Tuning a nanobody against the bacterial protease Prp

A tyrosine on one strand of the target, the ribosomal processing cysteine protease Prp, was the landmark of this site: all three CDRs of the starting nanobody touched it. The structures and binding effects here were all computed, and none of these binders was made or assayed.

Target sequence: MTRVVYKKNHGHYFECTGHSNYDQNGKDLVCAAVSTLCCTLANSLMEKGIEPIAYEDGAVVIRTSEEDLETSTIFHTVMIGFDCLAEQYGDYIEIF

Starting nanobody: EVQLVESGGGLVQAGGSLRLSCVASGIDIEDDILAWYRQPPGNERDWVATIVEDSPAYADSVKGRFTVSRDNAKNTLYLQMNSLEPEDTATYYCWDFDNNIWGQGTLVTVSS

Predicted starting complex, target first:
Amino acid sequence: MTRVVYKKNHGHYFECTGHSNYDQNGKDLVCAAVSTLCCTLANSLMEKGIEPIAYEDGAVVIRTSEEDLETSTIFHTVMIGFDCLAEQYGDYIEIF
Amino acid sequence: EVQLVESGGGLVQAGGSLRLSCVASGIDIEDDILAWYRQPPGNERDWVATIVEDSPAYADSVKGRFTVSRDNAKNTLYLQMNSLEPEDTATYYCWDFDNNIWGQGTLVTVSS
Repeated sequence: MTRVVYKKNHGHYFECTGHSNYDQNGKDLVCAAVSTLCCTLANSLMEKGIEPIAYEDGAVVIRTSEEDLETSTIFHTVMIGFDCLAEQYGDYIEIF
Repeated sequence: EVQLVESGGGLVQAGGSLRLSCVASGIDIEDDILAWYRQPPGNERDWVATIVEDSPAYADSVKGRFTVSRDNAKNTLYLQMNSLEPEDTATYYCWDFDNNIWGQGTLVTVSS
């Protein structure tokens, strides 16, 4: 189960954690999609000078006080991606 | 005044346990995203654990050994640390995302 947290309160907080399961093809596809979204978010923010708090296998944690339009749009776009995944693979993704 | 105050740090032998507390005053932590971070000597501050509602998450290095929890009635965040290793030596900080407030830290030293 991939655990995704996103809060917009005096900035942005994002956290993606969870276990990958090697035994099923459907779970492999979800892990690949989740990893791509996390990588996209993290690298887009790093290009703006916003460094992740954690960026490791199994965990991406990002916190920023930046509330500018560009930063907010990056989070919004990536969260649409997670929403799309949850609609199709809701048994594998929980969004808080 | 709004503040977070950590306590419970100290010197412990490898394999031992400690329980850290982070008491909030001036704010109510009930619905907040709360976290523990640690700063090893001479290094940057690393994420340890987060709790959102009653859902915890942990860095890989501490999974299975550390447990984060909160007691909203006492306005306190806890970190139970078991099976401590020398690499767990660090100053531990609590953090409240919603108020963007850090504690002053409590030192944990794990000796071999």

Numbering runs sequentially along each chain, without an antibody scheme. That tyrosine, Tyr13, lay among target strands that also presented Arg3, Val5, Lys7, Glu15, Thr17, Arg63 and Phe96, with Asn9 and His10 in an adjoining loop. Every mutation was made in the nanobody, and each trial was built on and compared with the incumbent, the best design up to that point.

Trial 1, Thr50→Arg in CDR2, gave a large predicted loss. The threonine had hydrogen-bonded to target Tyr13 and Glu15 and rested against the latter. Arginine might seem a natural partner for glutamate, but the variant had no reliable binding pose. Probably the long side chain could not fit where a short hydroxyl group had served.

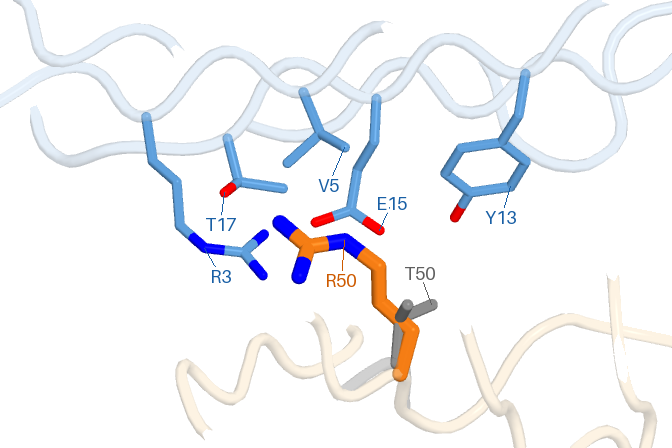
Thr50→Arg overlaid on the earlier design's pose near target Tyr13 and Glu15, with the old side chain gray, the new one orange and target residues blue. Throughout, dashed lines are the polar contacts of just the one model drawn; a bond that most other predictions lack is treated as absent in the text.

In trial 2, Ile33→Gln in CDR1 decreased predicted affinity. Isoleucine had lain against target Lys7 and Tyr13, whereas the glutamine variant could not be placed with confidence. A polar amide is presumably a poor cover for an aromatic ring and the hydrocarbon stem of a lysine.

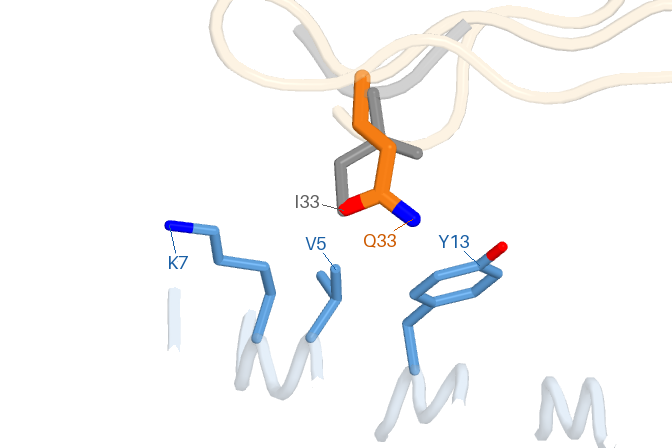
Ile33→Gln beside target Val5, Lys7 and Tyr13.

Trial 3, Ile33→Leu, produced a large predicted gain and became the incumbent. Leucine kept the contact with target Tyr13 and gave up Lys7, which binder Phe97 picked up. Binder Asp60 gained a backbone hydrogen bond to target Glu56, while binder Val52 and Phe97 lost touch with target Val5 and Arg63, respectively. Leucine branches farther from the backbone than isoleucine and may have seated the interface better, though these exchanges hardly explain so large an effect.

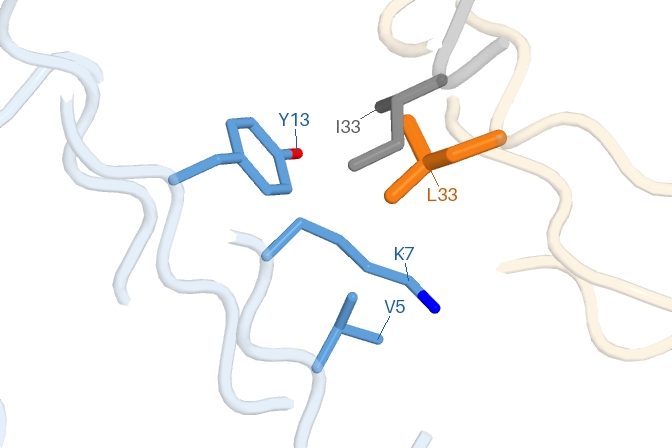
Ile33→Leu beside target Val5, Lys7 and Tyr13.

With Pro56→Ile in CDR2, trial 4 was predicted to bind more weakly. Both residues only grazed target Arg3, but binder Asp60 lost its backbone hydrogen bond and packing with target Glu56. Proline restricts the backbone, so its value may have been in shaping the loop.

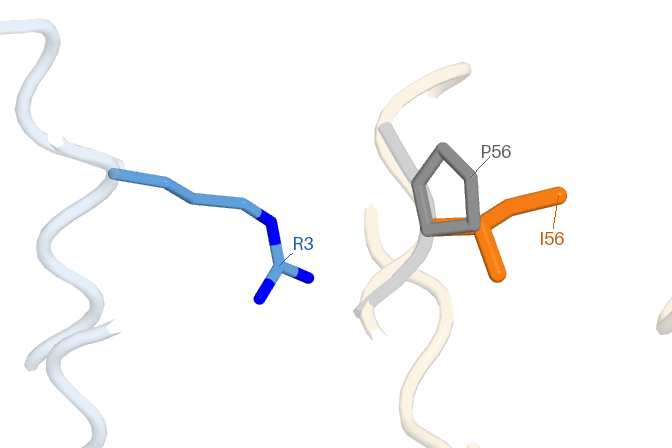
Pro56→Ile near target Arg3.

Trial 5 combined Pro56→Ser with Phe97→Arg in CDR3, and predicted affinity fell sharply. No dependable pose emerged. The phenylalanine had covered target Lys7, Asn9 and Tyr13, so arginine may have brought positive charge too near the lysine. The proline went too, however, and the blame cannot be divided.

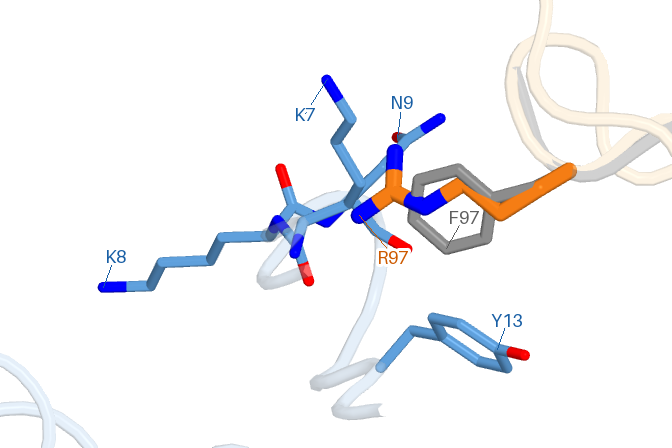
Phe97→Arg overlaid on the earlier design's pose near target Lys7, Asn9 and Tyr13.

Trial 6 paired Phe97→Met with Asn100→Asp, both in CDR3, for a predicted gain, and both were carried forward. Methionine stayed against target Lys7 and Tyr13 but let go of Asn9. Asn100 had made no lasting contact, whereas the aspartate leaned on target His10 and formed a salt bridge with Arg63. That charge pairing is an appealing explanation, but neither mutation was tried alone.

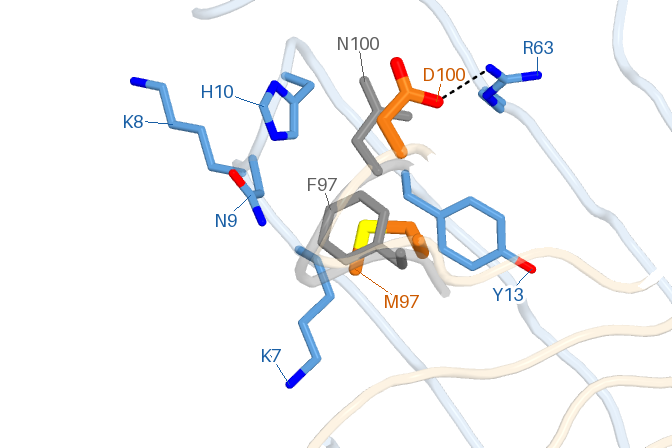
Phe97→Met and Asn100→Asp with target Lys7, His10, Tyr13 and Arg63.

Trial 7, Val52→Trp with Pro56→Val in CDR2, was predicted to bind far more weakly. Val52 had sat against target Phe96 and Pro56 had brushed Arg3, but the variant's placement was uncertain. The bulky indole may have crowded the site, the loop may have missed its proline, or both.

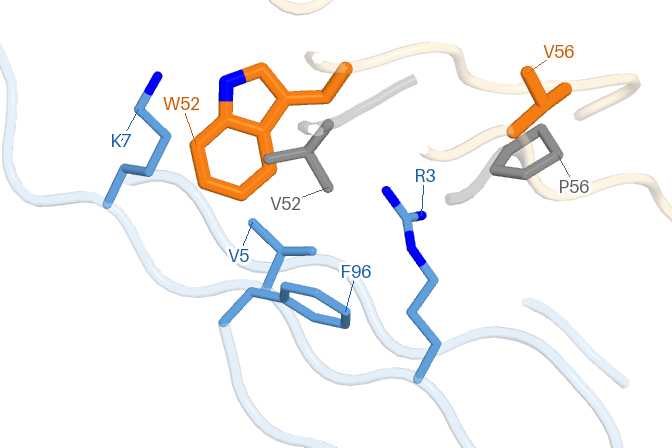
Val52→Trp and Pro56→Val near target Arg3, Val5 and Phe96.

In trial 8, Ala57→Gly in CDR2 increased predicted affinity, making this the new incumbent. Alanine had pressed on target Arg3 and Thr17, while glycine only skimmed these and Glu15. Meanwhile binder Val52 regained target Val5, and binder Asp60 added a hydrogen bond to the backbone of target Gly58. Removing a methyl group, or freeing the backbone, plausibly let neighboring residues settle better.

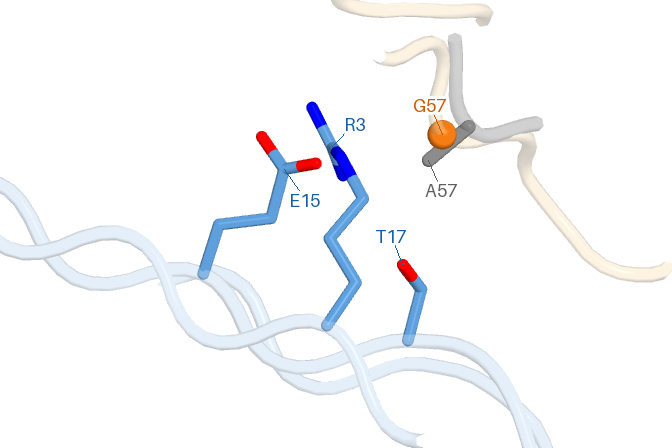
Ala57→Gly facing target Arg3, Glu15 and Thr17.

Trial 9, Asp98→Tyr in CDR3, left predicted affinity about the same, so the incumbent stayed. The backbone hydrogen bond to target Asn9 survived, and the ring added packing on that residue to no evident benefit.

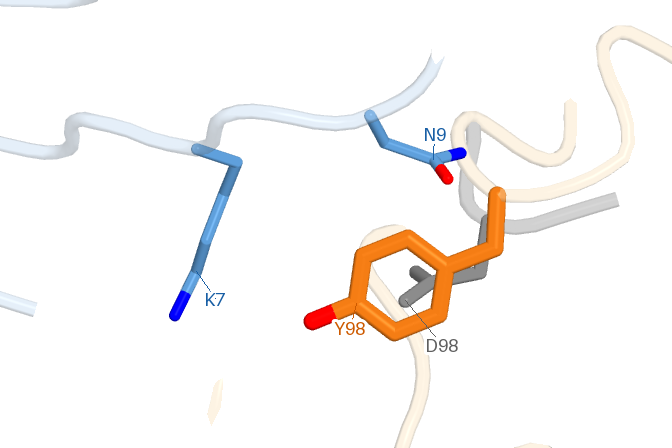
Asp98→Tyr near target Lys7 and Asn9.

Leu33→Phe, in trial 10, brought a predicted loss. The ring reached target Val5 as well as Tyr13, and binder Met97 gained a backbone hydrogen bond to target Asn9. But binder Thr50 lost its hydrogen bond to Tyr13, and binder Val52 lost Val5. The larger residue seems to have made its contacts at its neighbors' expense.

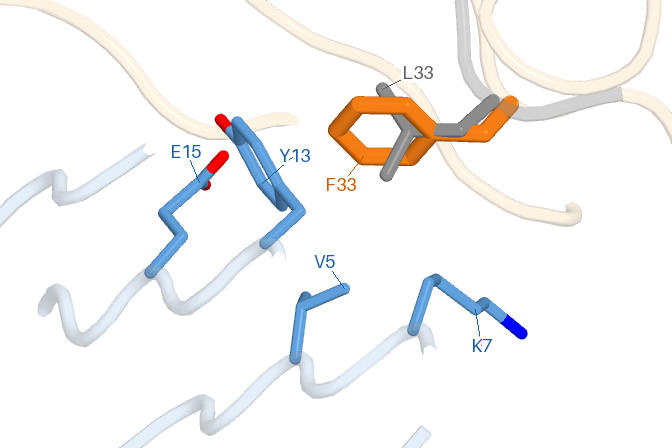
Leu33→Phe among target Val5, Lys7, Tyr13 and Glu15.

Trial 11, Asp98→Ile, made no appreciable difference to predicted binding. Isoleucine merely brushed target Asn9 and His10, without the backbone hydrogen bond, while binder Asp60 gained a bond to the backbone of target Asp57. Either these changes offset each other or neither mattered much.

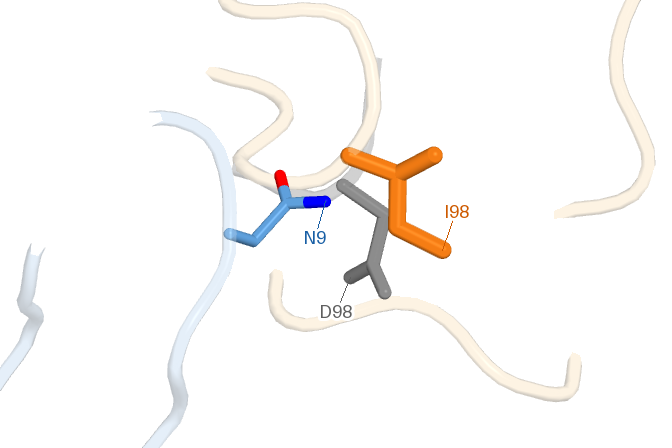
Asp98→Ile near target Asn9.

Trial 12 joined Val52→Asp to Pro56→Val and gave a large predicted loss. The aspartate formed a salt bridge with target Lys7 but abandoned Val5 and Phe96, and residue 56 still only grazed Arg3. Binder Leu33 picked up target Lys7, while binder Glu53 came off Phe96. An ion pair was probably poor payment for that nonpolar packing, although the proline substitution may also have contributed.

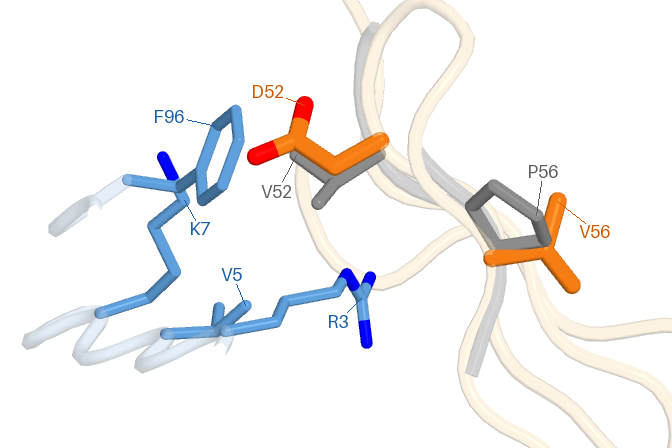
Val52→Asp and Pro56→Val near target Val5, Lys7 and Phe96.

In trial 13, Val52→Ile was predicted to bind about as tightly as the incumbent and was not kept. Isoleucine, similarly branched and nonpolar, preserved the contacts with target Val5 and Phe96. The salt bridge from binder Asp100 to target Arg63 disappeared, a reason for caution about crediting it with the gain in trial 6.

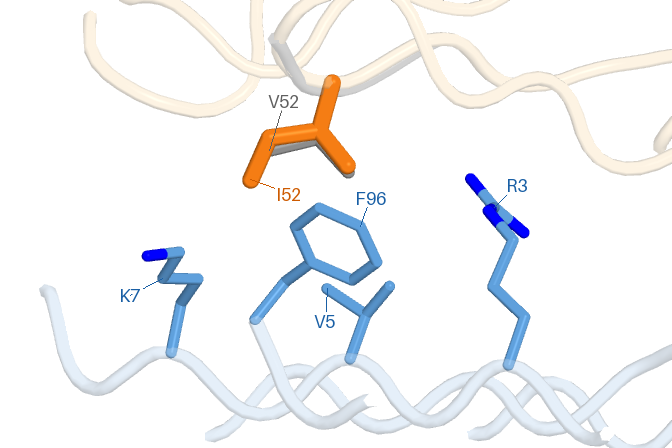
Val52→Ile beside target Val5 and Phe96.

Predicted affinity decreased in trial 14, which combined Thr50→Ser and Pro56→Arg. Serine hydrogen-bonded to target Glu15 and Arg3, but lacked threonine's bond to Tyr13 and its packing on Glu15. The new arginine scarcely met target Arg3, and target Val5 passed from binder Val52 to Leu33. Threonine's methyl may help orient its hydroxyl, but losing the proline could equally explain the result.

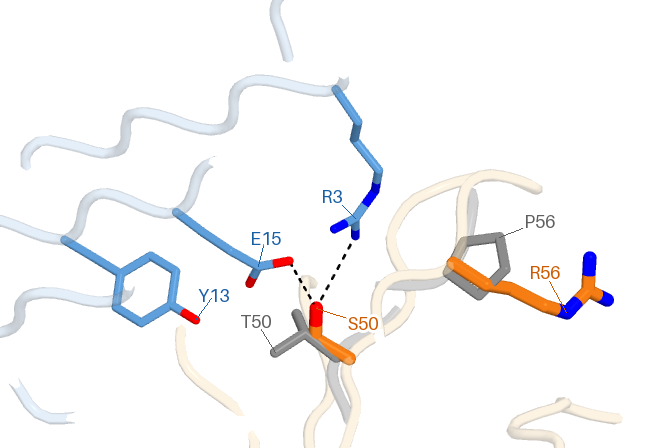
Thr50→Ser and Pro56→Arg with target Arg3, Tyr13 and Glu15.

Trial 15, Asp98→Leu, was neutral for predicted binding. The backbone hydrogen bond to target Asn9 remained, and binder Met97 added its own. With tyrosine, isoleucine and leucine all matching aspartate, the side chain here appeared to matter little.

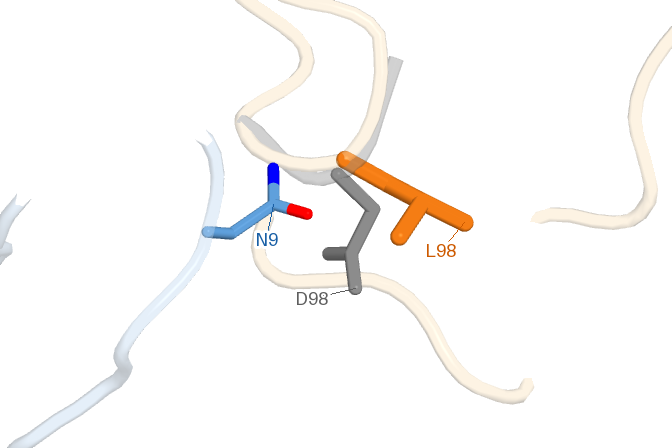
Asp98→Leu near target Asn9.

After Met97→Tyr in trial 16, predicted affinity was essentially unchanged, and methionine was retained. Tyrosine covered target Lys7, Asn9 and Tyr13 and hydrogen-bonded to the backbone of Lys7 and Asn9. Binder Asp98 lost its bond to Asn9, while binder Asp60 gained one to the backbone of target Asp57. Covering Lys7 and Tyr13, which both side chains did, may have been what counted.

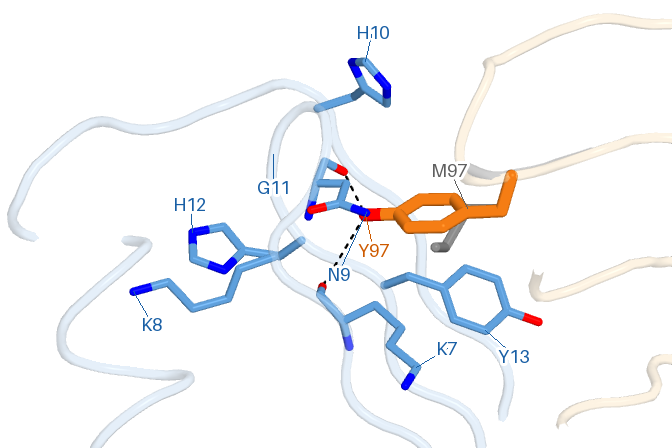
Met97→Tyr alongside target Lys7, Asn9 and Tyr13.

Trial 17, Gly57→Thr, caused a steep drop in predicted affinity. Where glycine had made only glancing contact, threonine hydrogen-bonded to target Arg3 and pressed on Thr17. Other contacts appeared, including a salt bridge from binder Asp98 to target Lys7. However, binder Leu33, Val52 and Glu53 lost their packing on target Tyr13, Val5 and Phe96, respectively. Since glycine had also beaten alanine, a side chain here probably wedged the surfaces out of register.

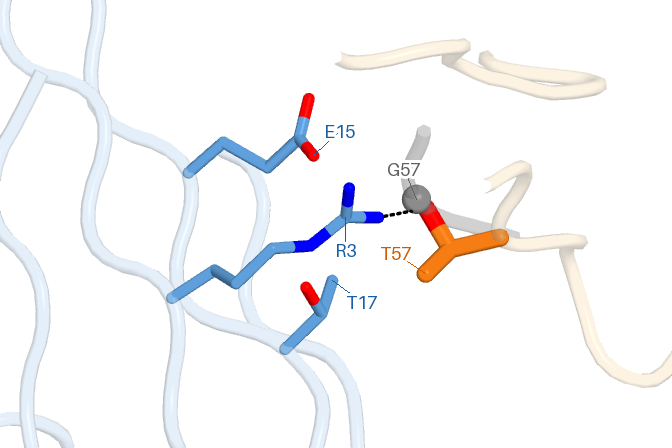
Gly57→Thr facing target Arg3, Glu15 and Thr17.

Trial 18, Glu53→Leu in CDR2 with Trp95→Asp in CDR3, was predicted to bind more weakly. Leucine touched target Phe96 as glutamate had. Tryptophan had spanned target Tyr13 and Arg63, whereas aspartate offered only a salt bridge to Arg63. Binder Met97 shifted from target Lys7 to Arg63 and Asn9, and binder Leu33 took over target Val5 from Val52. Losing the broad indole is the likelier cause, though the mutations were not separated.

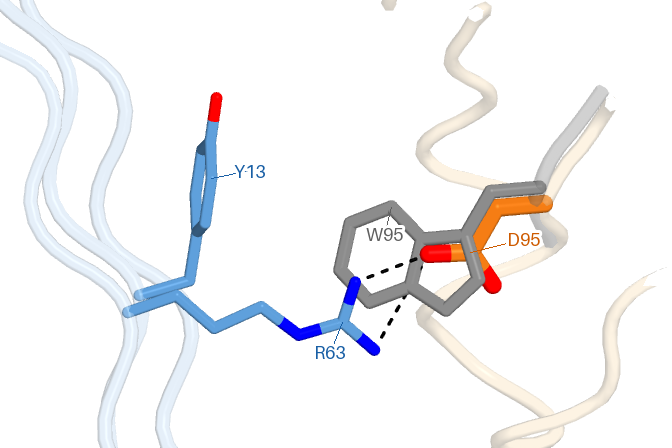
Trp95→Asp beside target Tyr13 and Arg63.

The best design overall came from trial 8 and carried Ile33→Leu, Ala57→Gly, Phe97→Met and Asn100→Asp. It had a confidently modelled interface and was predicted to bind far more tightly than the starting nanobody.

Final nanobody: EVQLVESGGGLVQAGGSLRLSCVASGIDIEDDLLAWYRQPPGNERDWVATIVEDSPGYADSVKGRFTVSRDNAKNTLYLQMNSLEPEDTATYYCWDMDNDIWGQGTLVTVSS

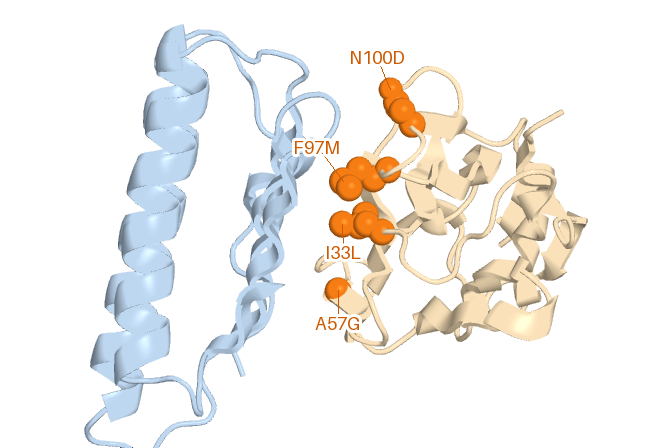
The whole final complex, with the target pale blue, the binder pale orange and side chains that differ from the start as orange spheres.

For this target, the predictions favor surrounding Tyr13 with well-fitted binder side chains: leucine at 33, tryptophan at 95, methionine or tyrosine at 97, and threonine at 50, which also hydrogen-bonds to target Glu15. In CDR2 they favor valine or isoleucine at 52 against target Val5 and Phe96, proline at 56 and glycine at 57. Aspartate at 100 suits target Arg63, though its separate contribution is unknown, and binder position 98 is permissive. Never varied, but part of the modelled interface, were binder Ser55 at target Arg3 and the framework residues Tyr37, Trp47 and Asp60 at target Ile53, Val61 and Glu56, respectively.

The predictions argue against arginine at binder position 50, glutamine or phenylalanine at 33, added bulk at 57 and replacing Pro56. They also disfavored the variants that traded nonpolar packing for a salt bridge, so a new contact is best judged together with whatever it displaces.